The target is a STAS domain-containing protein from Actinomycetota.

Target sequence: MNSFVVVRLDGAALVWTDWTLNGTVAPELYRVLQELLDTGAKPVVIDLVEVPSIDSSAVAVLAAAAVRAGQLGFGLELRLPGGHAIPVRDAAQLRSALMLAYPTAA

Starting minibinder sequence: METEEERRYRRIKRYLERYVELFKKYIRKYIPYLRGRIYEFTIDEEEADDEEKVIARFKRYLERKMEERERR

Co-folded model of the target and the binder:
Amino acid sequence: MNSFVVVRLDGAALVWTDWTLNGTVAPELYRVLQELLDTGAKPVVIDLVEVPSIDSSAVAVLAAAAVRAGQLGFGLELRLPGGHAIPVRDAAQLRSALMLAYPTAA
Amino acid sequence: METEEERRYRRIKRYLERYVELFKKYIRKYIPYLRGRIYEFTIDEEEADDEEKVIARFKRYLERKMEERERR
Repeated sequence: MNSFVVVRLDGAALVWTDWTLNGTVAPELYRVLQELLDTGAKPVVIDLVEVPSIDSSAVAVLAAAAVRAGQLGFGLELRLPGGHAIPVRDAAQLRSALMLAYPTAA
Repeated sequence: METEEERRYRRIKRYLERYVELFKKYIRKYIPYLRGRIYEFTIDEEEADDEEKVIARFKRYLERKMEERERR
């Protein structure tokens, strides 16, 4: 069962979690991300550094966030295992980044 | 050729990433008691350079959340 930590500073937000992202938590992740984007948080950094696996439900939620950010004129940032935050500008870039980081994501 | 807004954005992002890494140390200490919830914490821009103060505020925030959970 995931915990979500949202840290805000000066209009920016970072969302962190420490557990597998799957269909059980996907609806809550969707609500958190959509609320941040709709209230004008920019950038929104999604911190997946400590997420060991994701499934197709979580990928869909993250892709929806990338679409919404693009509609608002900016991209999401992903912080992936082993690495730096990277910008993703649309669902295709987001899916590509996640498939590299999580090769077994469906 | 980075604009002033882009420099501010990069600085704020670095603060967020730094503080998340510091906060993780305290979250992990309490994680058996904190699971299944959303925790939202705001860092004031004026205190962003004062790590001791920000960490102290975050610890008090987590302690309050633990107390709320135990009392219910």

Every structure here is computed rather than measured, and each shift in binding reflects how a structure prediction model rates that variant's interface.

## Variant 1: L16M and F41H

We begin with L16M and F41H, and predicted binding is much weaker. In the starting design, the binder's helical Leu16 nestles against target Val7, Leu9, Ala12, Ala13 and Leu14, while its Phe41 pairs backbone to backbone with target Val6 and Arg8. Methionine is more flexible than leucine, and histidine more polar than phenylalanine. The model cannot place this variant reliably, so we have no new contacts to inspect. The start remains our working design.

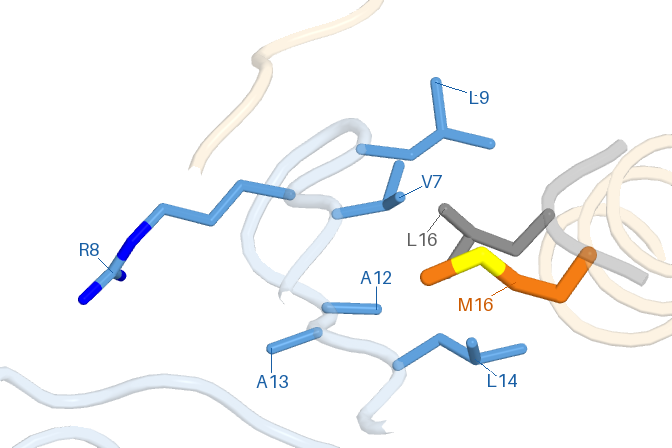
L16M beside target Val7, Leu9, Ala12, Ala13 and Leu14, with the old side chain gray, the new one orange and target residues blue. The close-ups each come from a single predicted structure, whose polar contacts are dashed; the text goes by what most predictions agree on, which may be fewer bonds.

## Variant 2: E40V

E40V, on the binder's strand, is predicted to strengthen binding. Glu40 lay against target Val6 and formed a salt bridge with target Arg8. Valine gives up the bridge and keeps the Val6 contact, and binder Arg35 now reaches target Trp19. Valine favors strands and suits a nonpolar neighbor, which may be worth more than the charge pair. This becomes the working design.

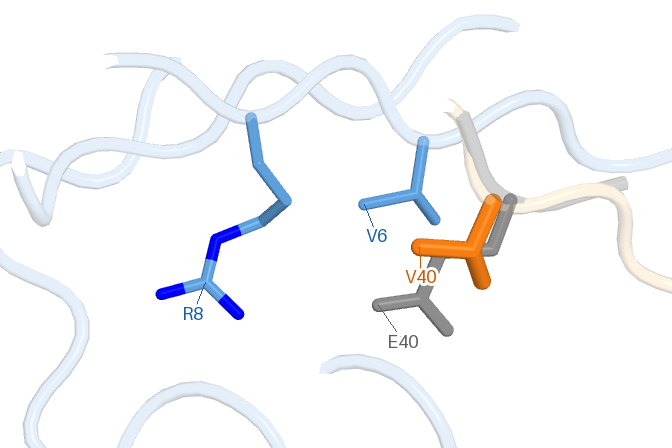
E40V next to target Val6 and Arg8.

## Variant 3: I12L, L16I and R35K

With I12L, L16I and R35K, the design ranks far lower. In the binder's helix, residue 12 trades target Asp10 for Ala12, and residue 16 loses target Val7 and Ala13. In the loop, Lys35 only grazes the target, where arginine touched Trp19 and hydrogen-bonded to Ser3 through the backbone. Isoleucine branches closer to the backbone than leucine and may fit the patch at position 16 poorly, but we cannot separate the three changes. None is kept.

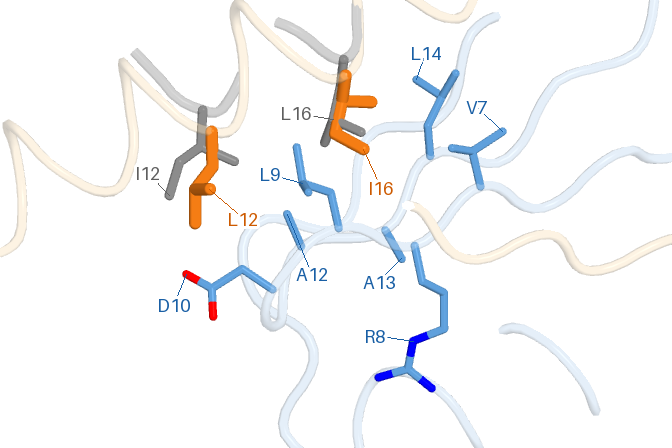
L16I and I12L among target Val7, Leu9, Asp10, Ala12, Ala13 and Leu14.

## Variant 4: I12L and T42Y

Pairing I12L with T42Y leaves predicted binding about level. Binder Leu12 keeps target Leu9 and Asp10 and adds Ala12, while Tyr42 rests against target Arg8 as threonine did. Leucine thus looks tolerable at position 12, which points to L16I or R35K as the likelier trouble in the previous variant. The working design stays.

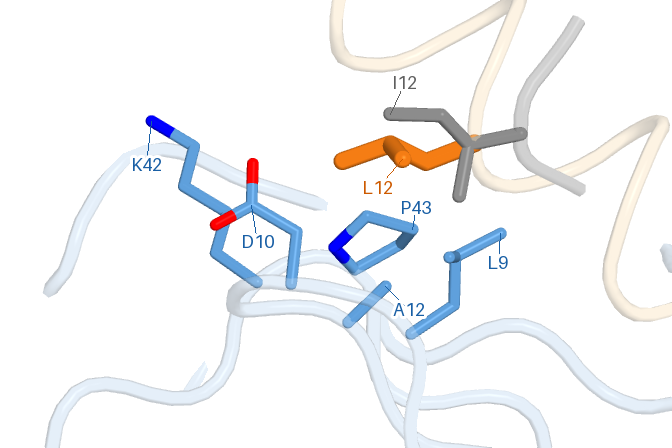
I12L with target Leu9, Asp10 and Ala12.

## Variant 5: G36S, I43D and E45R

The predicted effect of G36S, I43D and E45R is strongly negative. All three sit in binder loops. Ser36 loses glycine's backbone hydrogen bond to target Asn2. Asp43 adds a backbone bond to target Asp10 but loses Val7, and it puts a charge against the nonpolar Leu9. Arg45 might have paired with target Asp10, yet finds no lasting partner. Binder Ile12 and Leu16 also lose nonpolar contacts, suggesting a broader disturbance. We discard the set.

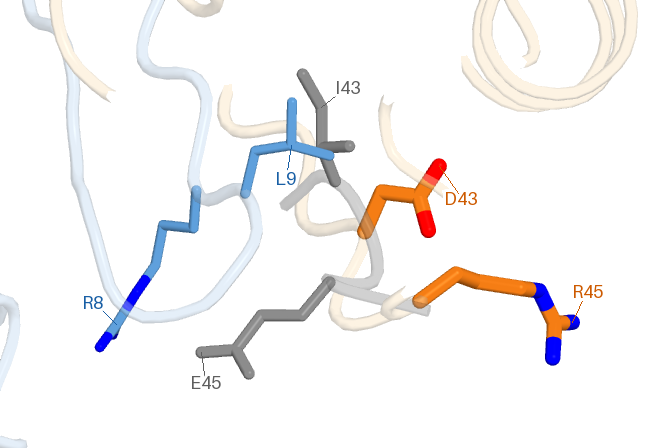
I43D and E45R near target Arg8 and Leu9, with the old binder laid onto the new pose.

## Variant 6: I38A and I43M

Together, I38A and I43M are predicted to weaken binding. Ile38, on the binder's strand, covered target Phe4, Glu28 and Val32; the small alanine retains only a backbone hydrogen bond, to Glu28. Binder Met43 keeps target Leu9 and gains a backbone bond to Asp10, but loses Val7. Extra backbone bonds apparently do not repay the lost packing, and we keep both isoleucines.

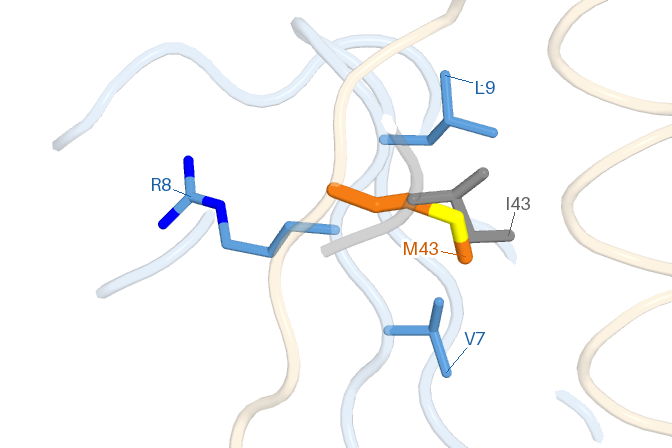
I43M beside target Val7, Arg8 and Leu9.

## Variant 7: Y9Q

Y9Q makes no appreciable difference to predicted binding. Tyr9, early in the binder's helix, leaned on target Lys42 and Pro43, and glutamine touches only Pro43. The aromatic ring therefore seems dispensable, though removing it brings no gain. The working design is unchanged.

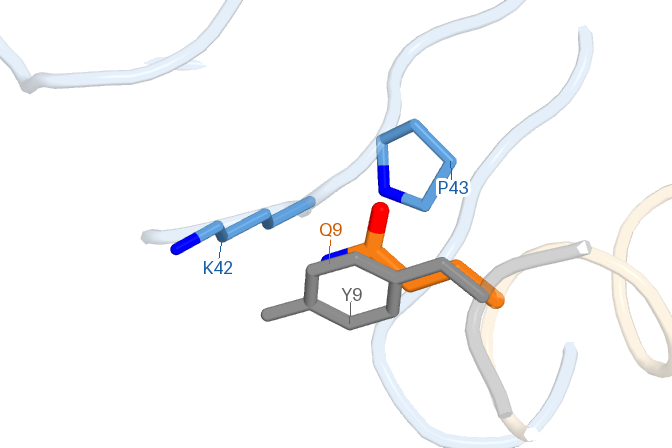
Y9Q next to target Lys42 and Pro43.

## Variant 8: I12F and K24R

Predicted binding is far weaker with I12F and K24R, both in the binder's helix. Phe12 leaves target Asp10 and extends to Ala12, Pro43 and Val45. Arg24 stays on target Trp16, but its salt bridge moves from Glu50 to Asp47. Meanwhile, binder Leu16 loses target Leu9. The larger side chains may be pushing the helix out of its seat, although we cannot say which matters more. Neither goes forward.

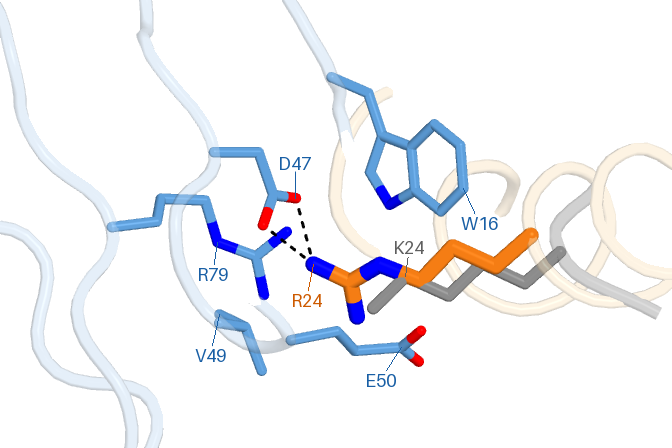
K24R among target Trp16, Asp47, Val49, Glu50 and Arg79.

## Variant 9: I12Y and I31V

I12Y with I31V ranks much lower. Binder Tyr12 touches the same target residues as isoleucine did, Leu9 and Asp10. At the far end of the helix, the shorter Val31 no longer reaches target Trp16. That loss could matter, and so could bulk at position 12, where both aromatic substitutions have come in poor variants. The contacts alone hardly explain so large a drop. We set both aside.

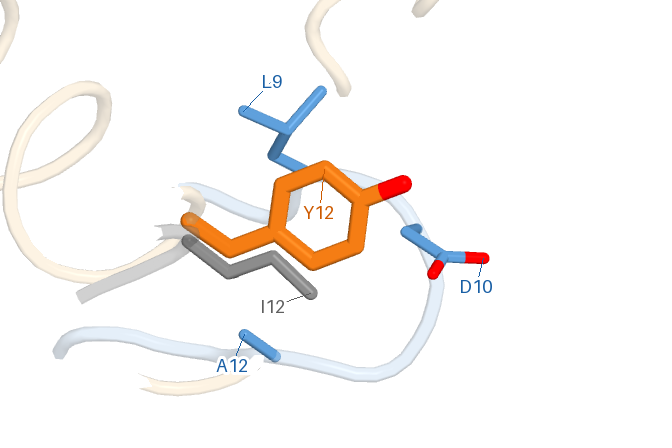
I12Y with target Leu9, Asp10 and Ala12.

## Variant 10: E21V, I27V and E45A

For E21V, I27V and E45A, the predicted effect is negative. In the binder's helix, Val21 loses the salt bridge to target Arg79, and Val27 keeps target Trp16 but falls short of Val5. Binder Lys24 again switches from target Glu50 to Asp47. The changes at 21 and 45 remove like-charge neighbors of target Asp47 and Asp10, but any relief seems outweighed by the losses. These changes are dropped.

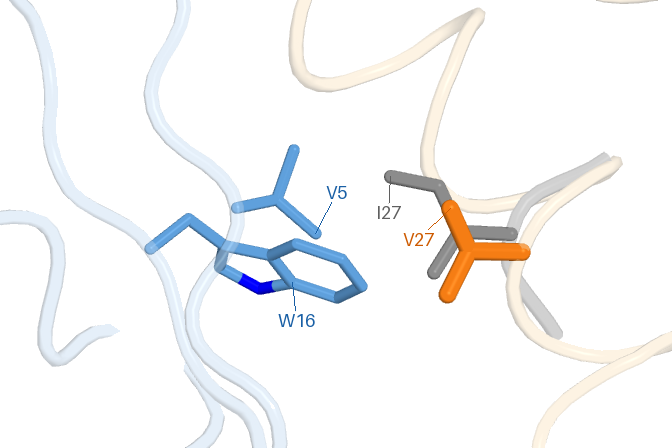
I27V beside target Val5 and Trp16.

## Variant 11: E17I, I38V and Y39L

E17I, I38V and Y39L give stronger predicted binding. In the binder's helix, Ile17 rests on target Arg79 as glutamate did. On the strand, Val38 keeps target Glu28 and Val32 while slipping off Phe4. Leu39 preserves the backbone pairing with target Phe4 and Val6 and adds packing against Val5. That new nonpolar contact is a plausible source of the gain, but no change is tested alone. All three enter the working design.

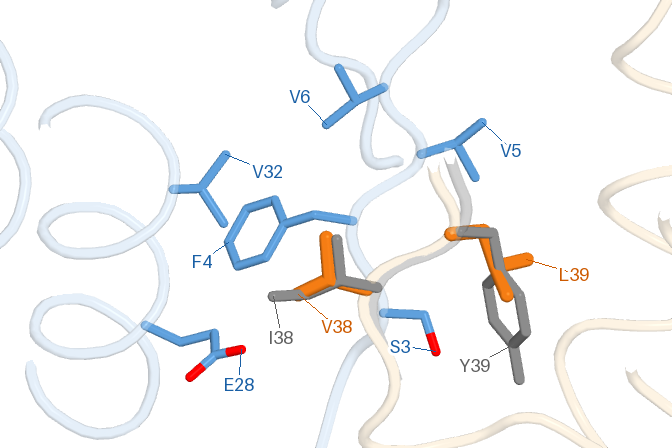
I38V and Y39L with target Phe4, Val5, Val6, Glu28 and Val32.

## Variant 12: F41R

F41R alone is predicted to weaken binding sharply. The binder's strand keeps its backbone hydrogen bonds to target Val6 and Arg8, and the few losses elsewhere, such as binder Tyr9 leaving target Lys42, do little to explain the result. Perhaps the phenylalanine ring supports the binder's own fold and holds the strand in position. That would also fit the earlier variant with histidine here. Phe41 stays.

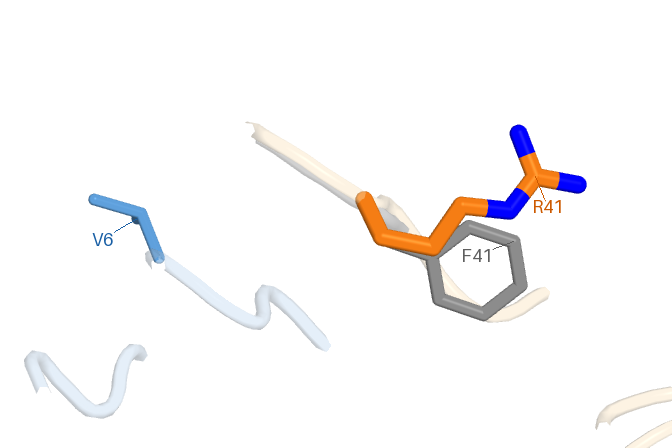
F41R near target Val6.

## Variant 13: R37M

With R37M, the ranking holds about steady. This residue starts the binder's strand and hydrogen-bonds to target Phe4 through its backbone, which methionine does just as arginine did. The side chain's charge appears to matter little here. We continue with Arg37.

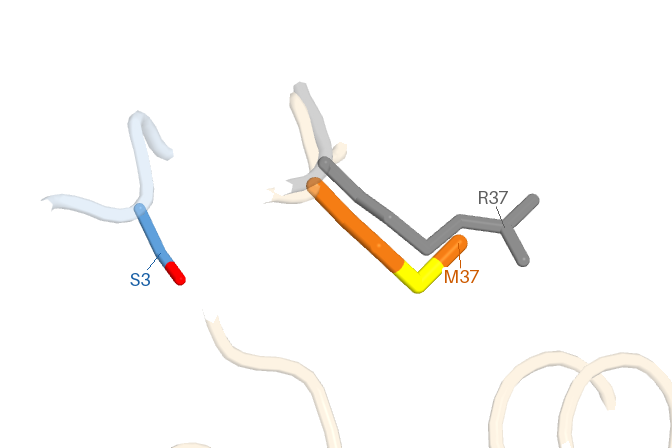
R37M near target Ser3.

## Variant 14: Y9D and I12K

The predicted effect of Y9D and I12K is positive. Binder Asp9 still touches target Pro43 and now forms a salt bridge with Lys42. Binder Lys12 trades target Leu9 for Ala12 and engages Asp10 through both a salt bridge and a hydrogen bond to its backbone, taking over from binder Arg8. This end of the helix faces charged target loops, so matching charges plausibly suit it better than nonpolar bulk. The two changes share the credit and join the working design.

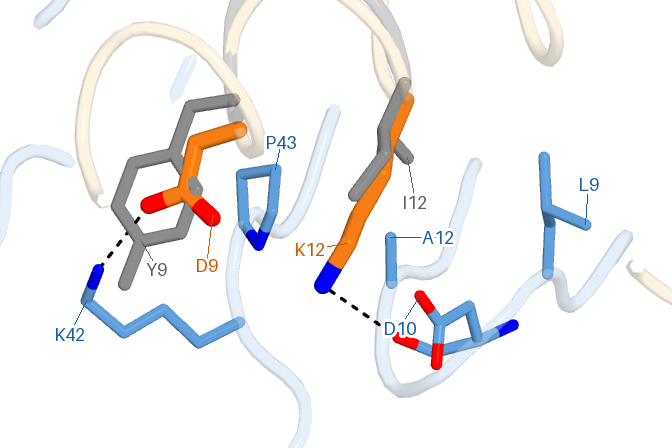
I12K and Y9D with target Leu9, Asp10, Ala12, Lys42 and Pro43.

## Variant 15: R35W, V40M and T42L

R35W, V40M and T42L rank far lower, and the model finds no dependable placement. In the working design, binder Arg35 only brushes the start of the target chain, while Val40 and Thr42 lie against target Val6 and Arg8. Valine and threonine both favor strands, so replacing them together may loosen the pairing, though the bulky tryptophan in the loop could also be responsible. We keep none of them.

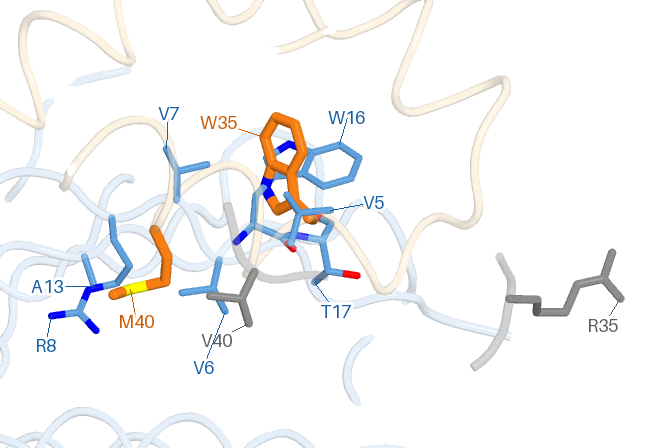
R35W and V40M near target Val5, Val6, Val7, Arg8 and Trp16, with the variant laid onto the earlier design's pose.

## Variant 16: K13E and R35Q

Predicted binding is essentially unchanged by K13E and R35Q. Lys13, in the binder's helix, formed a salt bridge with target Glu77. Glutamate puts a like charge there instead, keeping contact with target Val45 but losing Pro43. In the loop, binder Gln35 settles against target Met1. Either both changes are mild or they offset each other. The working design stands.

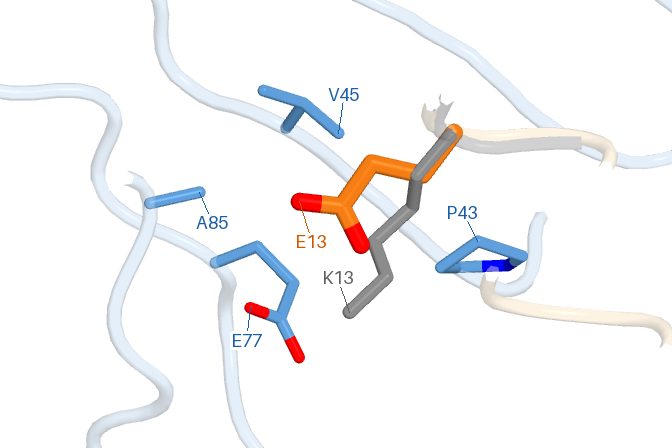
K13E with target Pro43, Val45, Glu77 and Ala85.

## Variant 17: K13E

K13E by itself also ranks about the same. Binder Glu13 lies against target Pro43, Val45 and Glu77, as lysine did, despite replacing attraction with repulsion. We can infer that this salt bridge contributes little to the prediction and that R35Q was not masking a large penalty. Lys13 is retained.

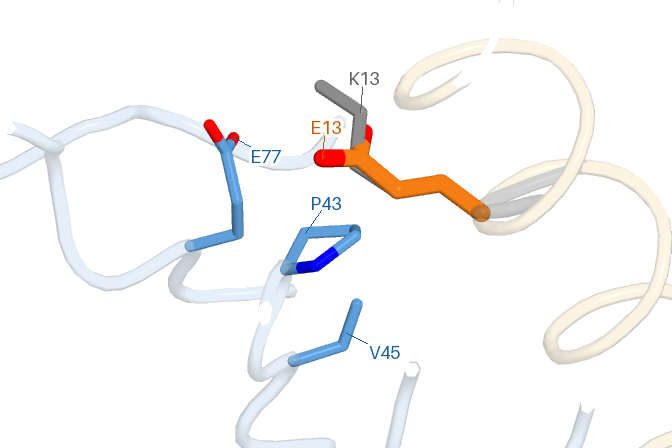
K13E beside target Pro43, Val45 and Glu77.

## Variant 18: Y15F, L16R and V38A

Y15F, L16R and V38A are predicted to weaken binding greatly. Binder Phe15 keeps tyrosine's contact with target Leu9. Arg16, however, brings a charge into a nonpolar patch and holds only target Leu9 and Ala12, losing Val7, Arg8, Ala13 and Leu14. Ala38 loses target Val32, and binder Glu5 and Asp9 lose their salt bridges to target Lys42. Position 16 is the leading suspect, though alanine at 38 has appeared in a lower-ranking variant before. The set is rejected.

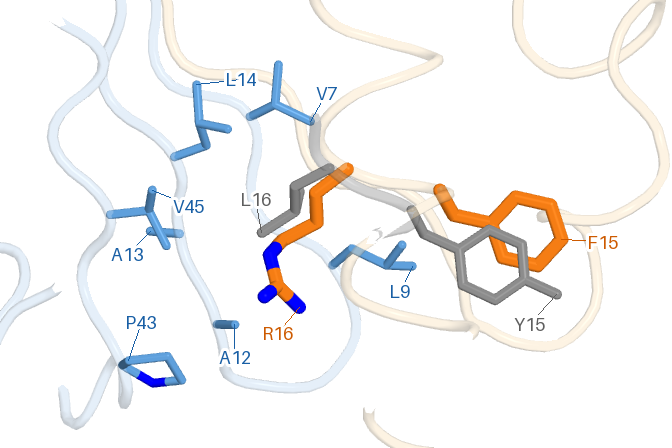
L16R and Y15F among target Val7, Leu9, Ala12, Ala13 and Leu14.

## The final design

The best design overall is variant 14, which carries Y9D, I12K, E17I, I38V, Y39L and E40V. It ranks far higher than the start, and its interface is predicted with confidence.

Final sequence: METEEERRDRRKKRYLIRYVELFKKYIRKYIPYLRGRVLVFTIDEEEADDEEKVIARFKRYLERKMEERERR

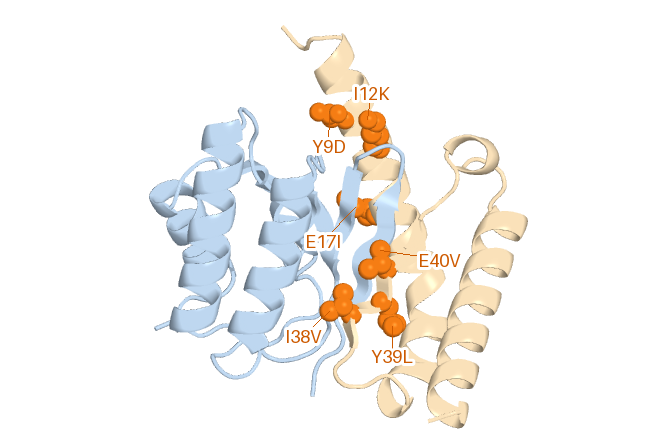
The whole final complex, with the target pale blue, the binder pale orange and side chains that differ from the start as orange spheres.

## What this target wants

The predictions favor a binder that pairs a strand with the target's backbone at Phe4, Val6 and Arg8. Along that binder strand, they favor compact nonpolar side chains: valine at 38 against target Val32, leucine at 39 against Val5, and valine at 40 against Val6. Phe41 is worth preserving, and so, less certainly, are the flanking Gly36 and Ile43.

The binder's helix should cover the target's nonpolar surface, with Leu16 on the patch around Val7, Leu9 and Leu14, and Val20, Ile27 and Ile31 against Trp16. Every variant replacing Leu16 ranks far lower, although each carries other changes too. Around this core, the predictions favor matched charges: binder Asp9 with target Lys42, Lys12 with Asp10, and more tentatively Glu21 with Arg79 and Lys24 with Glu50. Not every salt bridge counts, since the one at binder position 13 is dispensable and position 40 ranks higher with valine.

The clearest thing to avoid is arginine in place of Phe41. On the evidence of combined changes, the predictions also disfavor aromatic rings at 12, alanine at 38, and shortening the isoleucines at 27 and 31.